# Designing a minibinder against a flatworm PWI domain

This site on a PWI domain-containing protein from Platyhelminthes poses a mixed chemical problem: hydrophobic side chains lie right beside glutamates and an aspartate. A binder has to cover the greasy surface without stranding those charges away from water or a polar partner.

Target sequence: MEQRAAKPTLSWLPPSATSSQKPLPPPPEEPHVSRLSTAEKKAVIKRIIEQIPTAKEDLFAYPIDWAIVDSEFVNTRIRPWVDKKIVAYIGESEATLSNFICEQVLEHNPPTKILTEIAMVLDEEAEVFVVKMWRLLIYVIAEKKLGLSV

Starting binder, 68 residues: RERLNLTPEEEERYSAEAARLLEEEMRDIDERYGAGSRRARRLVAFSQFVYSQIREQYGPAAVVEFFQ

Here is the predicted structure of the unmutated complex.
């Protein structure tokens, strides 16, 4: 059973994904994740996801560790998701929109600014897009800090 | 992302290339989606917005880098 199962979950996250209203606390452990079993890795992932805020206002206020968000991080972890969603919305890739969004994230711009700007193209879908992107951003930062991505 | 200091000759050169790249982008959008279509108008307006923001903050060389 997912905690808060009635709330939207991040569809790109593992099947056990859930969301929480609380700020994401740091995981209590710093294990070498390369030593964890598959089941243990899934449990850590589930805990991370459960702690990501679900309400937009709480999500957008969540403190981002921007020191982690550099060009390599954005281009390997964020851009593929962005490109995929833009193709889903527009029907094909749009480099100007994709590059703008990724640059806004890289420049540490607030999500409300990004939302307002991309609404020029995405209209009412802009909010869902930025909410999902911010959930991804928080998750991938936590994943990287724990070394889960290897 | 600091604005580069350009000579007057460099400024003119980058400004001309930046304008050319924006015009090419707008033309490509119109060709792909149909000039005057809602999608084309919105993507053209967005590209013009991006051009203006980057040029204002970082200058024409950054525009060239973004659109090339």
């Amino acid at each position: 059973m997912e905690q808060r199962a009635a709330k939207p979950t991040l569809s790109w996250l593992p099947p056990s994904a859930t969301s929480s209203q609380k700020p994401l606390p740091p995981p209590p452990e710093e294990p070498h994740v390369s030593r964890l079993s598959t089941a243990e890795k899934k449990a850590v992932i589930k805990r991370i996801i459960e702690q990501i805020p679900t309400a937009k206002e709480d999500l957008f206020a969540y403190p981002i560790d921007w020191a982690i968000v550099d060009s390599e991080f954005v281009n390997t972890r964020i851009r593929p998701w962005v490109d995929k969603k833009i193709v889903a919305y527009i029907g094909e890739s749009e480099a100007t929109l994709s590059n703008f969004i990724c640059e806004q994230v890289l420049e540490h711009n607030p999500p409300t600014k990004i939302l307002t700007e991309i609404a020029m193209v995405l209209d009412e879908e802009a909010e869902v897009f930025v909410v999902k992107m911010w959930r991804l951003l928080i998750y991938v930062i936590a994943e990287k800090k724990l070394g889960l991505s290897v | 992302r600091e604005r580069l200091n350009l000579t007057p000759e460099e400024e003119e050169r980058y400004s001309a290339e930046a304008a050319r790249l924006l015009e090419e982008e707008m033309r490509d959008i119109d060709e792909r989606y149909g000039a005057g279509s809602r999608r084309a108008r919105r993507l053209v307006a967005f590209s013009q917005f991006v051009y203006s923001q980057i040029r204002e903050q970082y200058g024409p060389a950054a525009v060239v880098e973004f659109f090339q």

Nothing here is measured in a lab; both the structures and the outcomes are computed predictions. Each candidate mutates the baseline, the best binder so far, and its mutations carry forward only where I say so. At the start, binder helix 2 lies across the hydrophobic patch, helix 1 meets an acidic loop, and helix 3 touches the patch's edge.

## Proline in place of Ala45, leucine in place of Phe46, methionine in place of Phe66

In helix 2, Ala45 grazes target Met120, while Phe46 covers target Thr96, Leu97, Phe100, Met120 and Val121. Phe66, in helix 3, rests on target Thr96, Asn99 and Phe100. Together these mutations are predicted to make the design bind far worse. No reliable complex emerges. Proline could distort the helix, and losing two rings could loosen the packing.

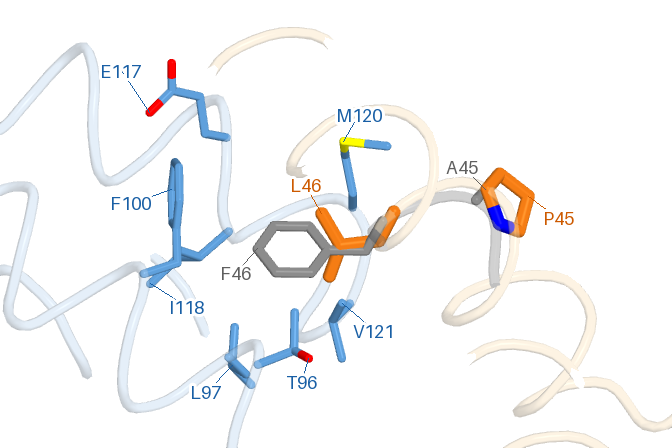
Leucine 46 and proline 45 overlaid on the baseline pose near target Phe100 and Met120, with old side chains gray, new ones orange and target residues blue. These views use one predicted model apiece and draw its polar contacts as dashes; the text goes by what most predictions agree on, which may be fewer bonds.

## Phenylalanine in place of Gln48

Gln48, in helix 2, has no lasting target contact. The binder with phenylalanine here is a stronger predicted hit and becomes the baseline. The ring also finds no steady partner, but the pose shifts and binder Arg1 gains a salt bridge to target Glu103. The benefit is presumably indirect.

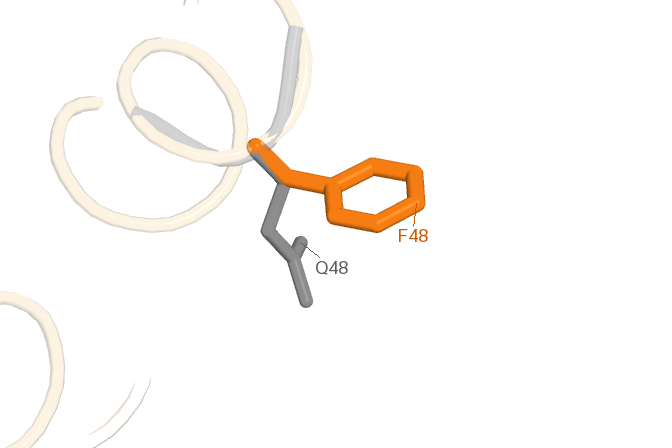
Phenylalanine in place of Gln48, with no target residue close enough to draw.

## Aspartate in place of Glu25, isoleucine in place of Phe46, valine in place of Phe49

Glu25, in helix 1, hydrogen-bonds to target Thr96. Phe49 sits a turn from Phe46, extending its coverage over target Phe100, Glu117 and Met120. The predicted outcome against the baseline is a large loss, with no dependable pose. Smaller, branched side chains probably cannot fill the space of two rings, though the shortened acid may contribute.

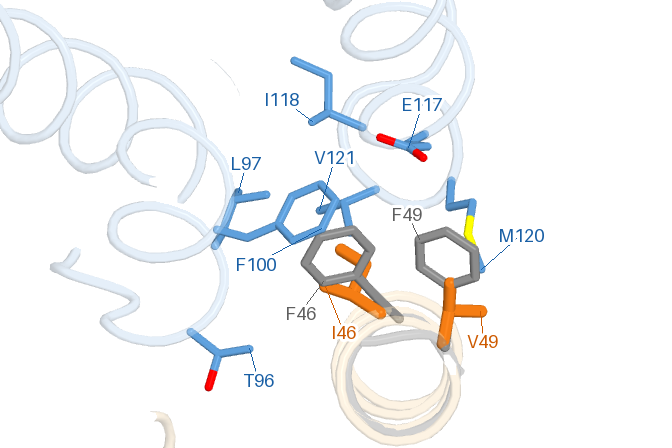
Isoleucine 46 and valine 49 overlaid on the baseline pose near target Phe100, Glu117 and Met120.

## Threonine in place of Ser15

Ser15, in helix 1, makes no steady target contact. Threonine yields a binder expected to grip about as firmly as the baseline, so serine stays. The new residue is equally uninvolved, which likely explains the indifference.

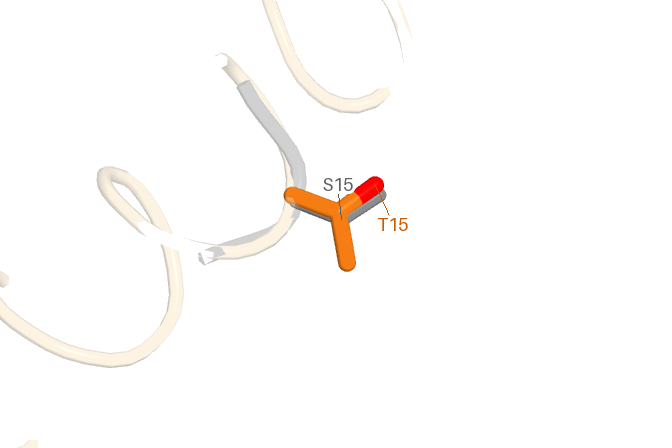
Threonine in place of Ser15, with no target residue within drawing range.

## Phenylalanine in place of Arg32, histidine in place of Leu43, lysine in place of Phe46

Arg32, in helix 1, forms salt bridges with target Glu92 and Glu94 and hydrogen-bonds to the target's Ser93 backbone. Leu43, in helix 2, meets target Glu94 and Val121, next to the patch under binder Phe46. The change seems to hurt predicted binding badly, leaving no trustworthy pose. It plausibly removes charge where acids need it and adds charge against hydrophobic surface.

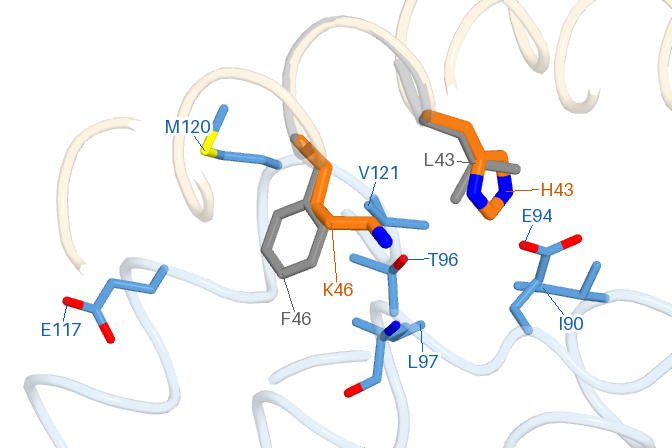
Lysine 46 and histidine 43 overlaid on the baseline pose near target Glu94, Leu97 and Val121.

## Isoleucine in place of Leu43

Leu43 leans against target Glu94 and Val121. With its isomer there, predicted binding goes down sharply. Isoleucine keeps both partners, but binder Tyr33 loses its hydrogen bond to target Glu92 and its packing against target Glu94. Branching nearer the backbone may disturb the neighboring fit.

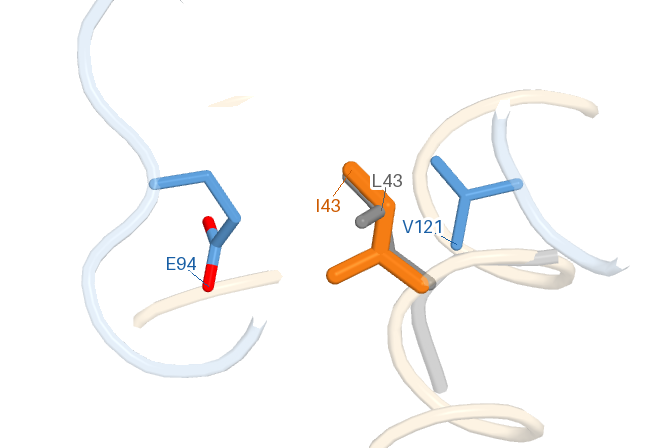
Isoleucine in place of Leu43 beside target Glu94 and Val121.

## Aspartate in place of Glu25, leucine in place of Phe49, tyrosine in place of Phe66

Glu25 bonds to target Thr96, and both rings touch target Phe100. These mutations make the design bind far worse in the prediction, with no credible placement. Each preserves broad chemical character, so exact reach and shape may matter, but no single mutation can be blamed.

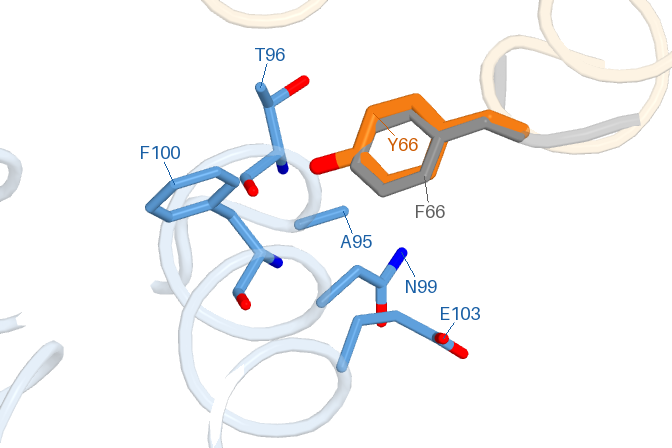
Tyrosine in place of Phe66, overlaid on the baseline pose near target Thr96, Asn99 and Phe100.

## Isoleucine in place of Leu43, serine in place of Phe49, alanine in place of Gln53

Along helix 2, Leu43 contacts target Val121, Phe49 covers target Phe100 and Met120, and Gln53 brushes target Glu117. This candidate is a much weaker predicted hit, and its pose is uncertain. Isoleucine is already costly alone, and serine probably leaves a gap as well.

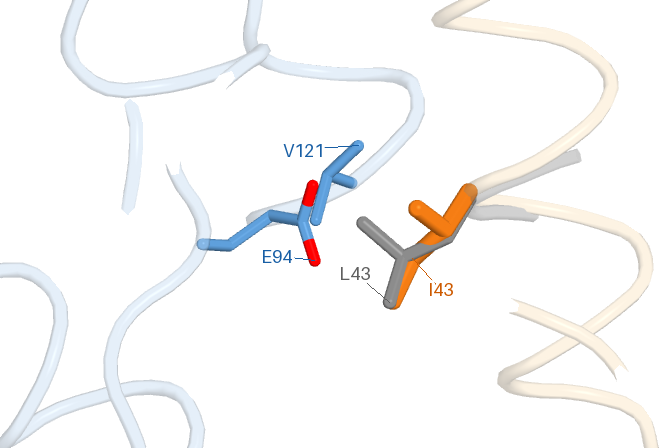
Isoleucine in place of Leu43, shown with target Glu94 and Val121.

## Alanine in place of Glu25

Glu25 hydrogen-bonds to target Thr96 but sits near the like charge of target Glu94. The computed outcome relative to the baseline is a loss. Alanine makes no steady contact, and binder Tyr33 loses its hydrogen bond and packing with target Glu94. The glutamate's contribution apparently outweighs any repulsion.

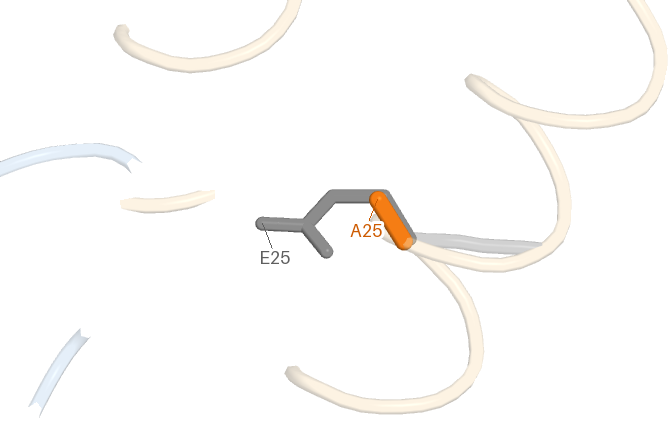
Alanine in place of Glu25, with the old binder overlaid on the new pose and no target residue near enough to draw.

## Histidine in place of Tyr33

Tyr33, in helix 1, lies against target Ile90, Glu92 and Glu94, hydrogen-bonding to both acids. Histidine yields a binder modelled to grip about as firmly, and the baseline stands. It keeps both bonds and the Glu92 packing, while binder Val50 gains contact with target Thr96, perhaps offsetting the smaller ring.

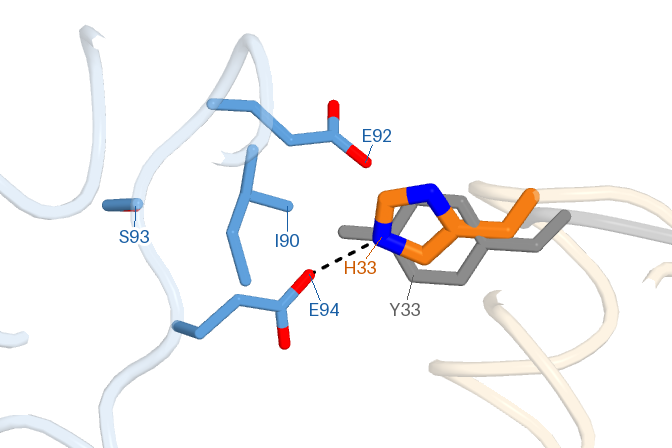
Histidine in place of Tyr33 near target Ile90, Glu92 and Glu94.

## Leucine in place of Phe66

Phe66 connects helix 3 to target Thr96, Asn99 and Phe100. The leucine change seems to hurt predicted binding severely. No convincing pose remains, suggesting that hydrophobicity alone cannot replace the ring's broad, flat face.

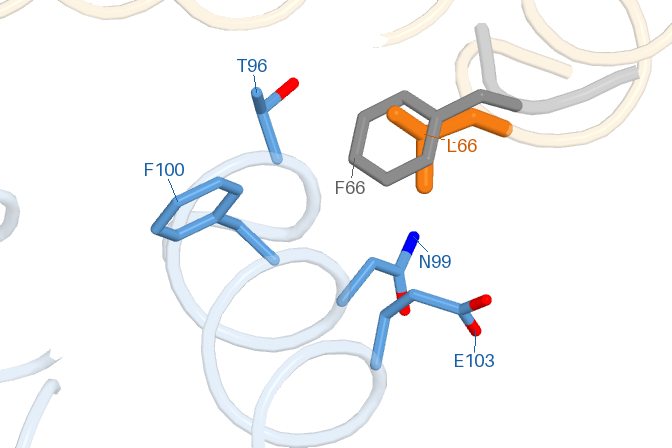
Leucine in place of Phe66 near target Thr96, Asn99 and Phe100.

## Threonine in place of Glu25, tyrosine in place of Arg42, histidine in place of Phe46

Arg42, in helix 2, pairs with target Asp123, touches target Val121 and bonds to the backbone of target Ala119 and Met120. Glu25 and Phe46 both contact target Thr96. Predicted binding goes down steeply, without a reliable pose. Lost polar anchors and a more polar ring over the patch could each contribute.

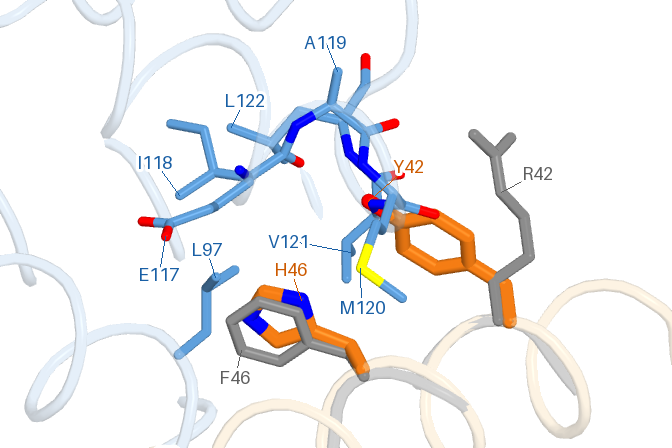
Tyrosine 42 and histidine 46 overlaid on the baseline pose near target Leu97, Met120 and Val121.

## Glutamate in place of Phe49

Phe49 covers target Phe100, Glu117 and Met120. Glutamate is predicted to make the design bind far worse, and the binder cannot be placed confidently. The acid likely sacrifices hydrophobic packing while repelling target Glu117.

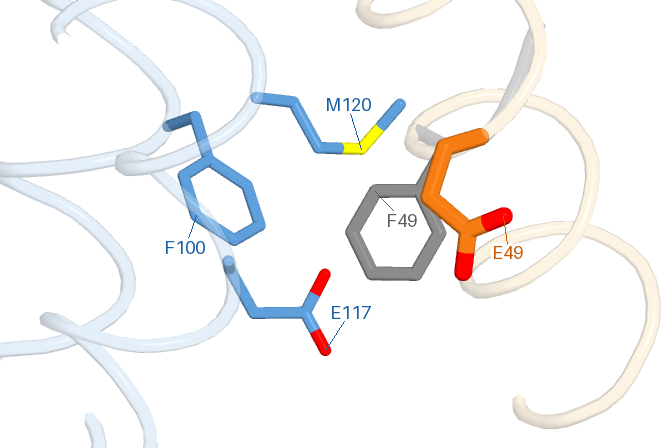
Glutamate in place of Phe49 beside target Phe100, Glu117 and Met120.

## Isoleucine in place of Arg32, lysine in place of Ala45, phenylalanine in place of Tyr58

Arg32 holds the target's acidic loop, Ala45 skims target Met120, and Tyr58, in helix 2, hydrogen-bonds to target Glu107. This binder is a far weaker predicted hit than the baseline.

In a shifted pose, Ile32 only grazes target Glu92, Lys45 rests on target Met120, and Phe58 meets target Trp12. Binder Arg1 loses its salt bridge and binder Tyr33 its hydrogen bonds to the loop. The new packing apparently cannot repay the lost polar contacts.

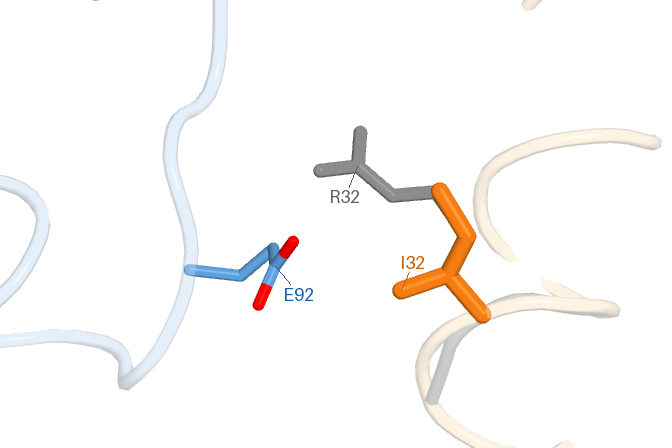
Isoleucine in place of Arg32 near target Glu92, with the old binder overlaid on the new pose.

## Methionine in place of Arg32, lysine in place of Leu43, methionine in place of Phe49

Arg32 pairs with the target's loop acids, Leu43 touches target Val121, and Phe49 covers target Phe100 and Met120. The modelled outcome is a heavy loss against the baseline, with no dependable complex. Methionine supplies neither charge nor ring, and lysine may sit poorly against valine, but these effects cannot be separated.

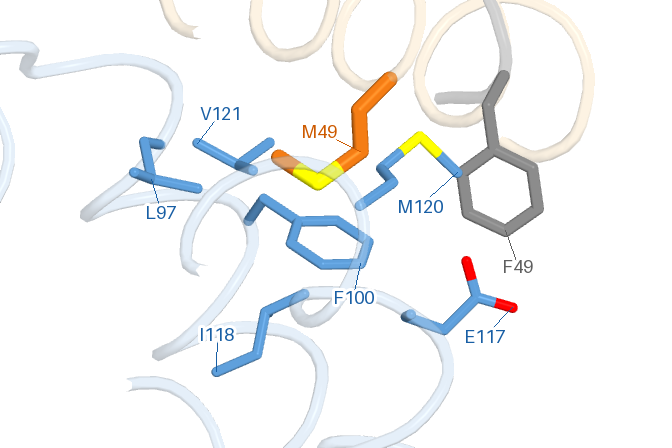
Methionine in place of Phe49 near target Phe100, Glu117 and Met120.

## Leucine in place of Arg39

Arg39, in helix 2, lies against target Ile90 and hydrogen-bonds to its backbone. Leucine yields a binder predicted to grip more firmly, and it joins Phe48 in the baseline. It touches Ile90 only lightly, and binder Arg42 loses its bonds to the target backbone, so the contacts do not explain the gain.

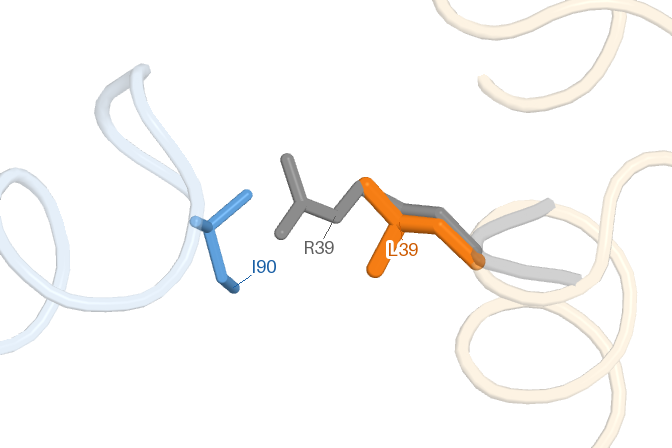
Leucine in place of Arg39 beside target Ile90, with the old binder overlaid on the new pose.

## Tyrosine in place of Met26, phenylalanine in place of Tyr33, tyrosine in place of Phe49

Met26, in helix 1, has no steady target partner. Tyr33 touches target Ile90 and Glu92 and bonds to target Glu94, while Phe49 covers target Phe100, Glu117 and Met120. The change seems to help predicted binding, and all three mutations enter the baseline.

Tyr26 still lacks a steady contact, and Phe33 lies against target Glu92 and Glu94. Tyr49 rests on target Glu117 and Met120 and adds a hydrogen bond to that glutamate. Binder Arg32 trades its salt bridge with target Glu94 for packing against target Glu92 and a bond to the target's Ser93 backbone. The new hydroxyl at 49 is a plausible contributor, but no candidate isolates it.

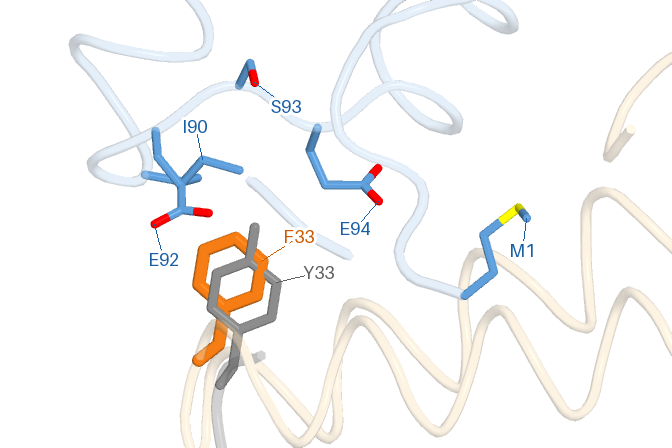
Phenylalanine in place of Tyr33 near target Ile90, Glu92 and Glu94.

## Asparagine in place of Arg32

Arg32 now lies along target Glu92, pairs with its charge and bonds to the target's Ser93 backbone. With asparagine, predicted binding drops a long way, and no reliable pose remains. The short, neutral amide probably lacks both the reach and the charge to hold this loop.

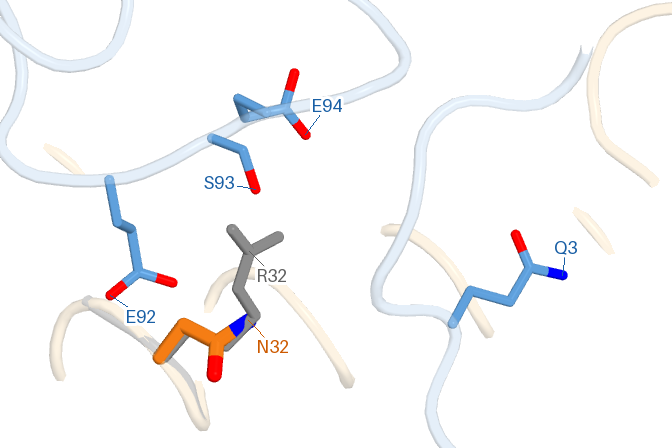
Asparagine in place of Arg32, overlaid on the baseline pose near target Glu92, Ser93 and Glu94.

## What this target wants from a binder

The best design carries tyrosine in place of Met26 and Phe49, phenylalanine in place of Tyr33 and Gln48, and leucine in place of Arg39. It is predicted to bind far better than the start, with a confidently modelled interface.

Final sequence: RERLNLTPEEEERYSAEAARLLEEEYRDIDERFGAGSRLARRLVAFSFYVYSQIREQYGPAAVVEFFQ

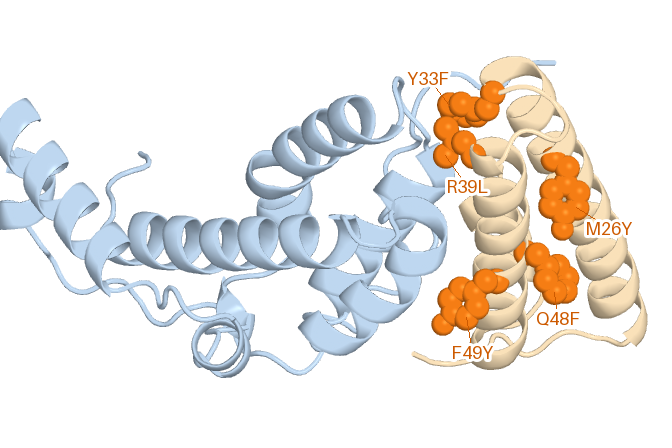
The final complex, with the target pale blue, the binder pale orange and side chains that differ from the start as orange spheres.

The predictions favor aromatic rings over the hydrophobic patch: binder Phe46 at its center, Phe66 against target Phe100, and phenylalanine or tyrosine at 49, where a hydroxyl can reach target Glu117. The case for Phe46 is less direct, since it is never mutated alone. At binder position 43, they prefer leucine even to isoleucine.

Around the rim, they favor long polar side chains, with Arg32 facing target Glu92 and Glu25 reaching target Thr96. Binder Arg38 and Arg42 pair with target Asp123, and binder Tyr58 bonds to target Glu107, though none is tested alone. Position 33 accommodates several rings, while Leu39 and Phe48 improve predicted binding for less obvious reasons.

The predictions argue against shrinking the central rings, putting charges on the hydrophobic patch, or trimming the side chains at binder positions 25 and 32.